Mutations in a minibinder against a Corynebacterium DUF4259 protein

The target is a DUF4259 domain-containing protein from Corynebacterium.

Target sequence: MSAWDEEIFSVEANVDFLDELDSLEEDEVEQAVIDAALLTANQNPASVSEDELLNGRAAATIVAIWAGAPFSAGEVADTYPFIRNRPATVSDEAVEAATAVLEGVGEDEAGASLDQFLEALA

Starting binder sequence: GIPELWAAYNAVKAEIHAEAEAAEAASGSERGRKAVRMPRLRRLFVLNREFLTRWFPLRDQEERRRLGLN

All structures, and all judgments of how a mutation affects binding, come from computation rather than measurement.

(1) The first candidate carries H17Y+M38Q. Binder H17, in helix 1, has no stable target contact, and M38, in helix 2, grazes target E20. Computed binding is essentially unchanged, and the starting binder remains the best design so far. Y17 hydrogen-bonds to target S49, Q38 brushes target D16, D19 and E20, and binder L41 gains contact with target F17. The new hydrogen bond may only replace one made with water.

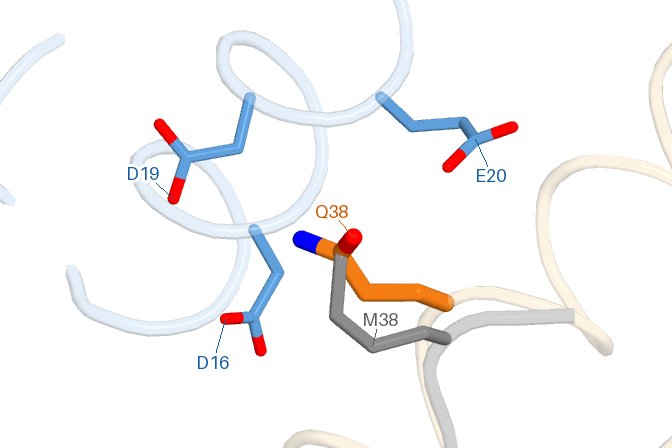
M38Q near target D16, D19 and E20, with the old side chain in gray, the new one in orange and target residues in blue. Each close-up shows one of several predicted models, with close polar atoms joined by dashes; a bond that most other predictions lack is treated as absent in the text.

(2) R31V+M38Q pairs the same change beside target E20 with one at binder R31, a helix 2 residue lacking a steady target partner. The candidate ranks about level with the start and is not kept. V31 also finds no partner, and Q38 again skims the acidic patch, which suggests that both mutations are too peripheral to matter much here.

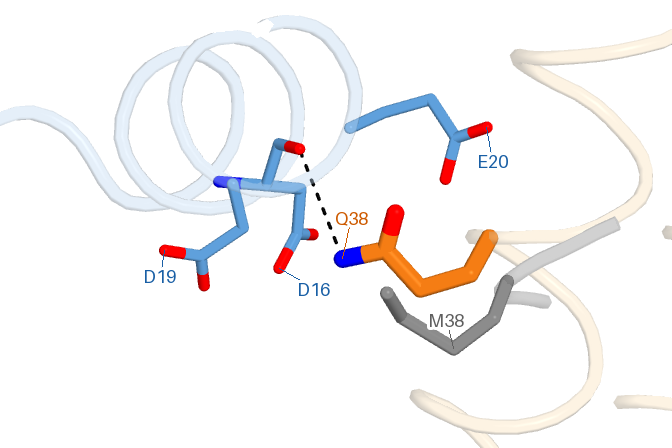
M38Q with target D16, D19 and E20.

(3) L41S+N48E alters helix 2, where L41 lies against target D16 and E20, and N48 against target L39. The calculation disfavors the pair. S41 hydrogen-bonds to target E20 but leaves D16, while E48 still meets target L39. Binder R42 loses its bonds to target E20 and S23 and pairs with target E28, and binder R40 takes up a salt bridge to E20. These rearranged polar contacts may not compensate for leucine's bulk, though an added negative charge near an acidic target could also contribute.

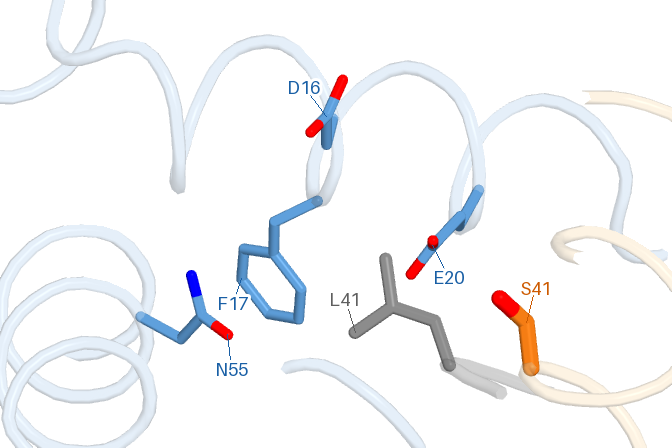
L41S with target D16, F17, E20 and N55.

(4) W6R+F51Y changes two aromatic residues: W6 in helix 1 covers target L39, N42 and Q43, and F51 in helix 2 adjoins the same L39. Computed binding goes down sharply. Y51 keeps its contact, whereas R6 retains only a glancing one with target N42. Loss of the broad tryptophan ring is the likelier cause, although neither mutation is tested alone.

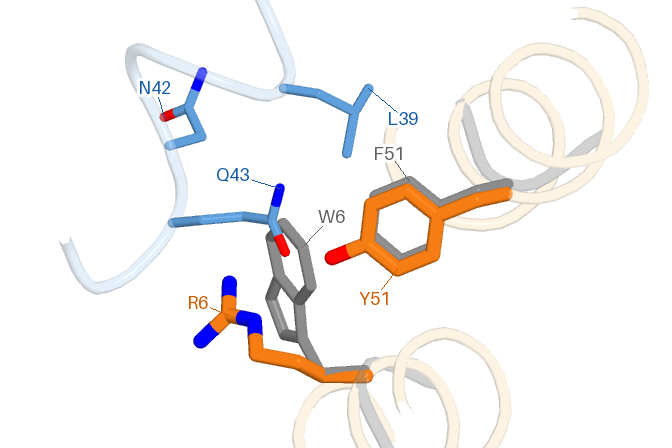
W6R+F51Y with target L39, N42 and Q43.

(5) Y9V+M38K replaces the helix 1 tyrosine resting on target L39 and the methionine at the edge of target E20. This combination is predicted to be severely damaging. The binder can no longer be placed reliably, so its new contacts are unknown. Valine is probably too short to cover target L39, and its branched side chain is a weak helix former.

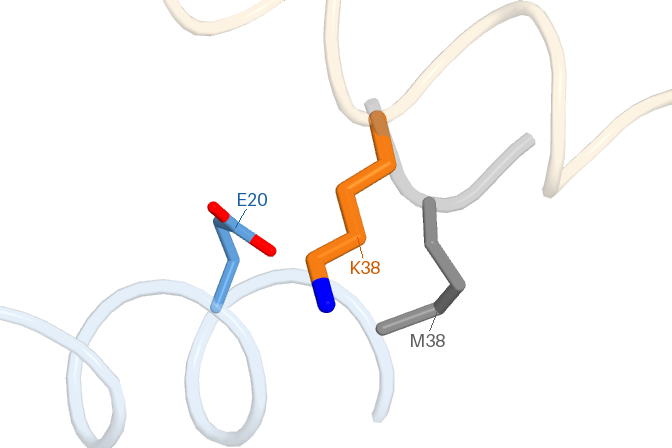
M38K laid onto the earlier design's pose, with target E20.

(6) In F45W+N48E, the helix 2 residues replaced are F45, nestled among target F17, E20, L21, L24 and A32, and N48, next to target L39. The candidate ranks far lower than the start and yields no trustworthy bound structure. The largely hydrophobic site may be too tight for tryptophan, but N48E also appears in candidate 3 and could share responsibility.

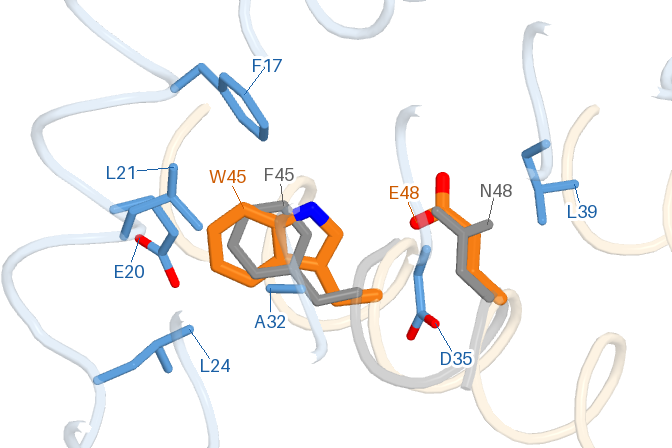
F45W+N48E with target F17, E20, L21, L24, A32, D35 and L39.

(7) L41F+L52K substitutes two helix 2 leucines, of which L41 contacts target D16 and E20, and L52 contacts target D35, L38 and L39. The result is computed to be highly unfavorable, with no well-defined binding geometry. Placing a charged lysine against the target's leucines is plausibly costly because it must shed water. The effect of the larger ring at position 41 cannot be separated.

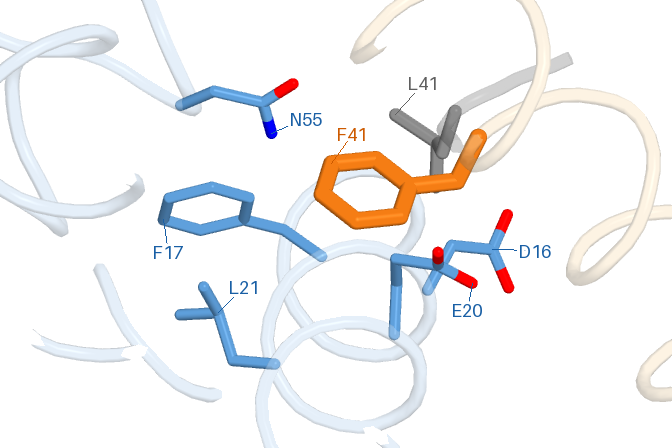
L41F with target D16, F17, E20, L21 and N55.

(8) W6Y+N10Q falls in helix 1, where W6 spans target L39, N42 and Q43, and N10 lightly touches target Q43 and S47. Computed binding goes down. Both new residues hydrogen-bond to target Q43, but Y6 no longer covers L39 or N42. Together with candidate 4, this suggests that broad coverage at position 6 is worth more than additional hydrogen bonds.

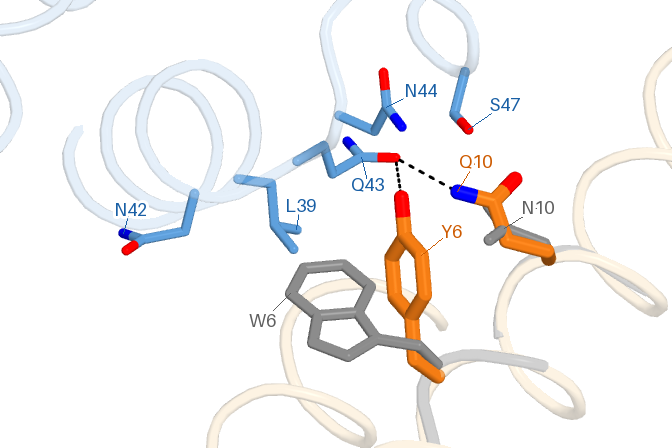
W6Y+N10Q with target L39, N42, Q43, N44 and S47.

(9) K13Y+F45L involves both helices. Binder K13 forms a salt bridge with target E52 and hydrogen bonds to target Q43 and the S47 backbone, while binder F45 occupies the site around target L21. The calculation strongly disfavors this candidate and gives no dependable complex. Tyrosine lacks the charge for the salt bridge, and leucine may underfill the hydrophobic site; either could explain the result.

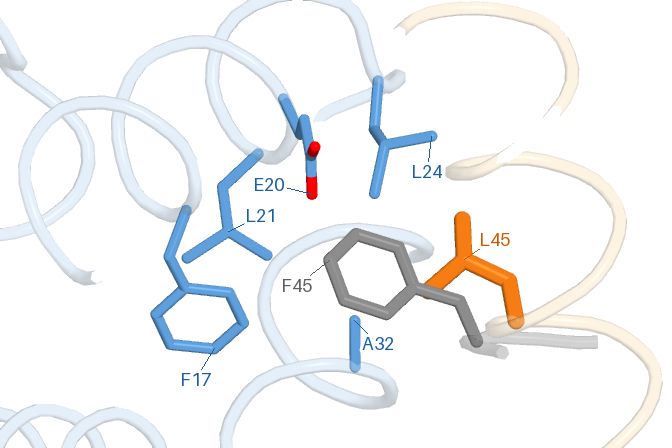
F45L with target F17, E20, L21, L24 and A32.

(10) V46P+W55Y modifies helix 2 at V46, which has no persistent target contact, and at W55, which leans on target N42. The pair ranks much lower. Y55 still meets N42, and binder R42 loses contact with target L24, changes that seem too small to explain the drop. Proline lacks a backbone amide hydrogen and may distort the helix right beside binder F45.

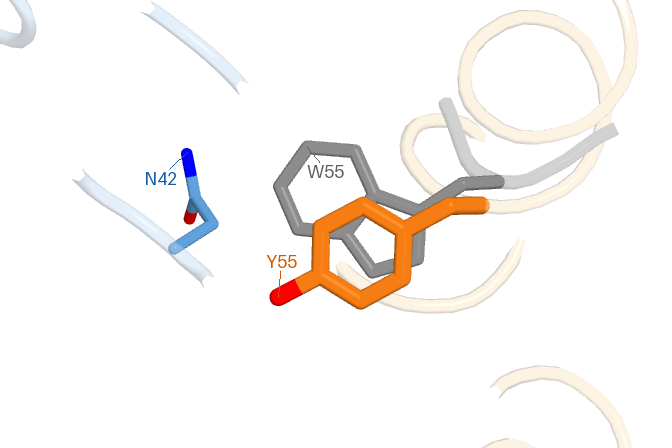
W55Y with target N42.

(11) N10T+M38N exchanges two rim residues, N10 near target Q43 and S47, and M38 near target E20. Computed binding falls steeply, and the binder's placement becomes uncertain. The faint original contacts do not account for this. Threonine and asparagine are both relatively poor helix formers, so an effect on the binder's fold is possible.

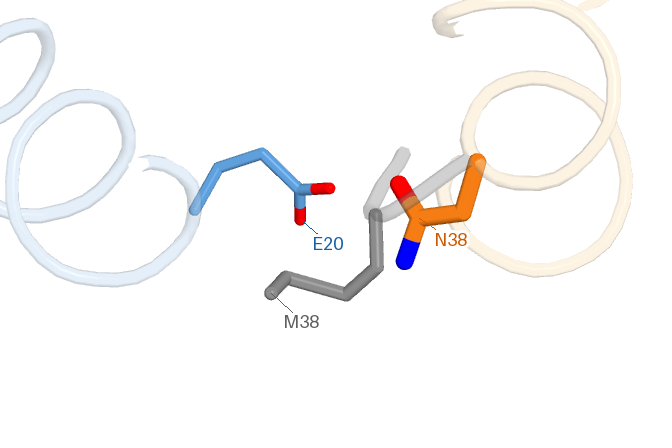
M38N superimposed on the earlier design's pose, with target E20.

(12) Y9W+R49M enlarges the ring next to target L39 and replaces a helix 2 arginine that contacts target Q31 and pairs with target D35. The prediction is strongly unfavorable, leaving no reliable interface to inspect. Methionine cannot form the salt bridge, and tryptophan may crowd its neighbors. Read with candidate 5, this is consistent with a size preference at position 9, without establishing one.

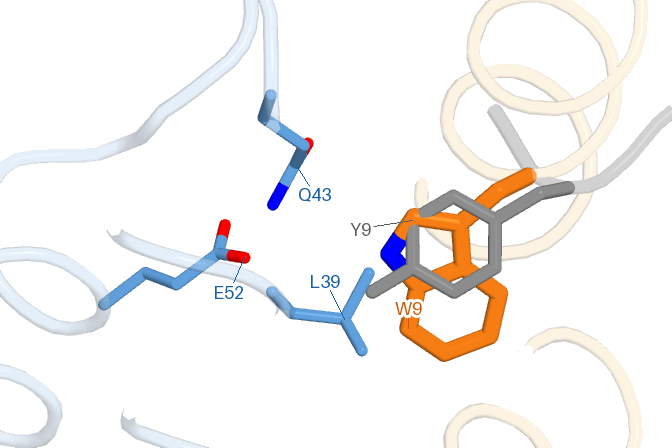
Y9W laid onto the earlier design's pose, with target L39, Q43 and E52.

(13) K13F+R59H changes binder K13, the partner of target Q43, S47 and E52, and binder R59, which bridges from late in helix 2 to target E93. These mutations are predicted to be very damaging, and no convincing bound arrangement emerges. Phenylalanine is uncharged and histidine mostly so at neutral pH, making lost salt bridges a reasonable explanation.

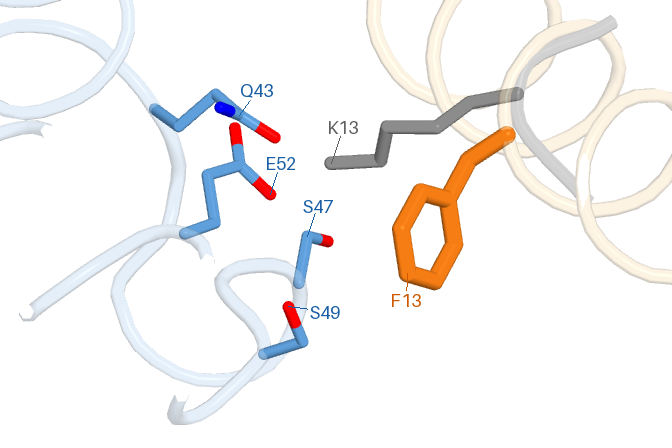
K13F superimposed on the earlier design's pose, with target Q43, S47, S49 and E52.

(14) M38Q+R40K, still made from the starting binder, changes M38 beside target E20 and R40, a helix 2 residue without a steady target contact. Computed binding goes up, and this candidate becomes the best design so far. Q38 only brushes target D19 and E20, and K40 has no lasting partner, so contacts do not explain the gain. The level results of candidates 1 and 2 point toward R40K or the combination, but R40K is not tested alone.

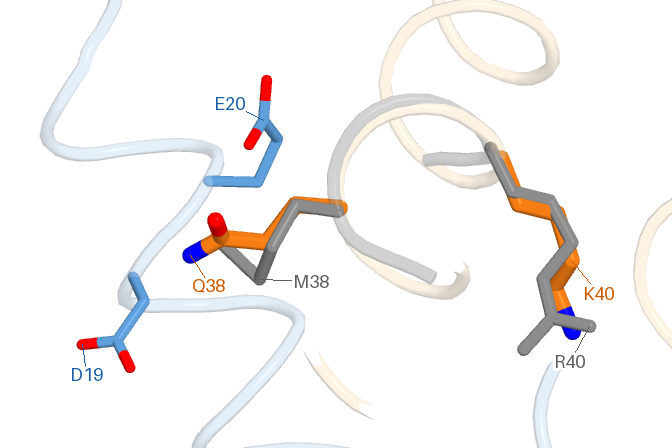
M38Q+R40K with target D19 and E20.

(15) S29G+Q38R builds on candidate 14. Binder S29 sits in a loop with no stable target contact, and Q38 skims target D19 and E20. The pair is predicted to be tolerated without clear benefit, so candidate 14 is retained. R38 lies against both acidic residues and forms a salt bridge with E20, binder L41 reaches target F17, and G29 stays unengaged. The cost of desolvating and ordering arginine may offset the attraction.

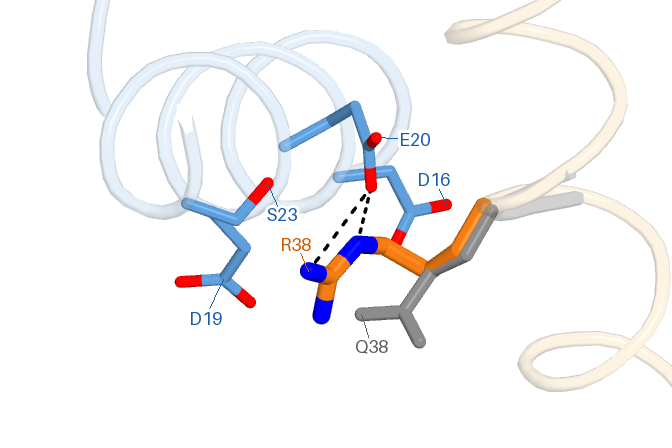
Q38R with target D16, D19, E20 and S23.

(16) N10D+P39A also builds on candidate 14, changing N10 at the fringe of target Q43 and S47, and P39, a helix 2 proline with no steady target partner. The calculation favors the pair, and both mutations are kept. D10 makes the same light contacts, A39 makes no stable ones, and binder L41 gains contact with target F17. Alanine may make helix 2 more regular, although a contribution from D10 cannot be excluded. The F17 contact alone is an unlikely explanation, since it also appears in candidates 1 and 15.

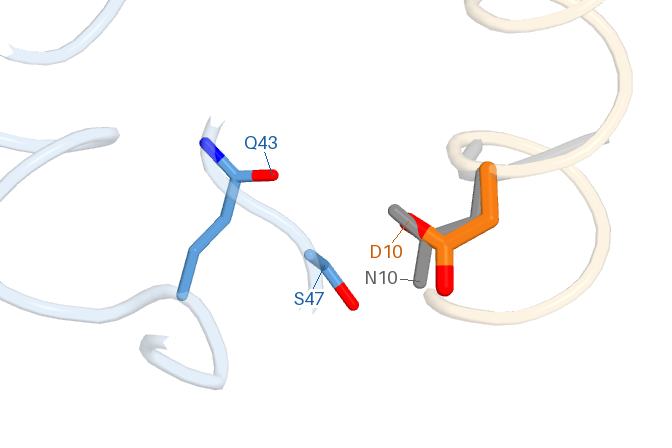
N10D with target Q43 and S47.

Candidate 16 is the best design overall. It carries N10D+M38Q+P39A+R40K, ranks far higher than the start and has a confidently predicted interface.

Final binder sequence: GIPELWAAYDAVKAEIHAEAEAAEAASGSERGRKAVRQAKLRRLFVLNREFLTRWFPLRDQEERRRLGLN

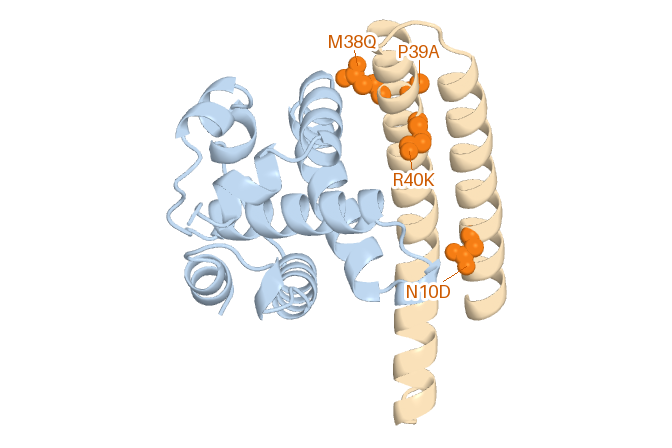
The final complex, with the target in pale blue, the binder in pale orange and side chains that differ from the start as orange spheres.

The final model preserves most of the starting interface. In addition, unmutated binder K34 forms salt bridges with target D16 and D19, and binder R37 with target E12 and D16. Binder E30 sits near the like-charged target E12, and binder R49 touches target Q31 without its earlier bridge to D35.

For this target, the predictions favor a binder that covers two hydrophobic areas. One, around target F17, L21, L24 and A32, takes phenylalanine at binder position 45, flanked by leucine at 41. The other, around target L38 and L39, takes tryptophan at 6, tyrosine at 9 and leucine at 52, with aromatic binder residues F51, W55 and F56 alongside. Around these areas, the models favor positive side chains at binder positions 13, 34, 37, 42 and 59, facing the target's acidic residues.

Because mutations come in pairs, these individual preferences remain inferences. The calculations disfavor candidates that resize the central aromatic residues, make the contacting leucines polar, remove the charge at 13, place glutamate at 48 or put proline in the middle of helix 2. Extra polar bonds at the rim bring no clear predicted benefit. The favored candidates keep the main contact residues and change those that touch the target lightly or not at all, chiefly at binder positions 38 to 40.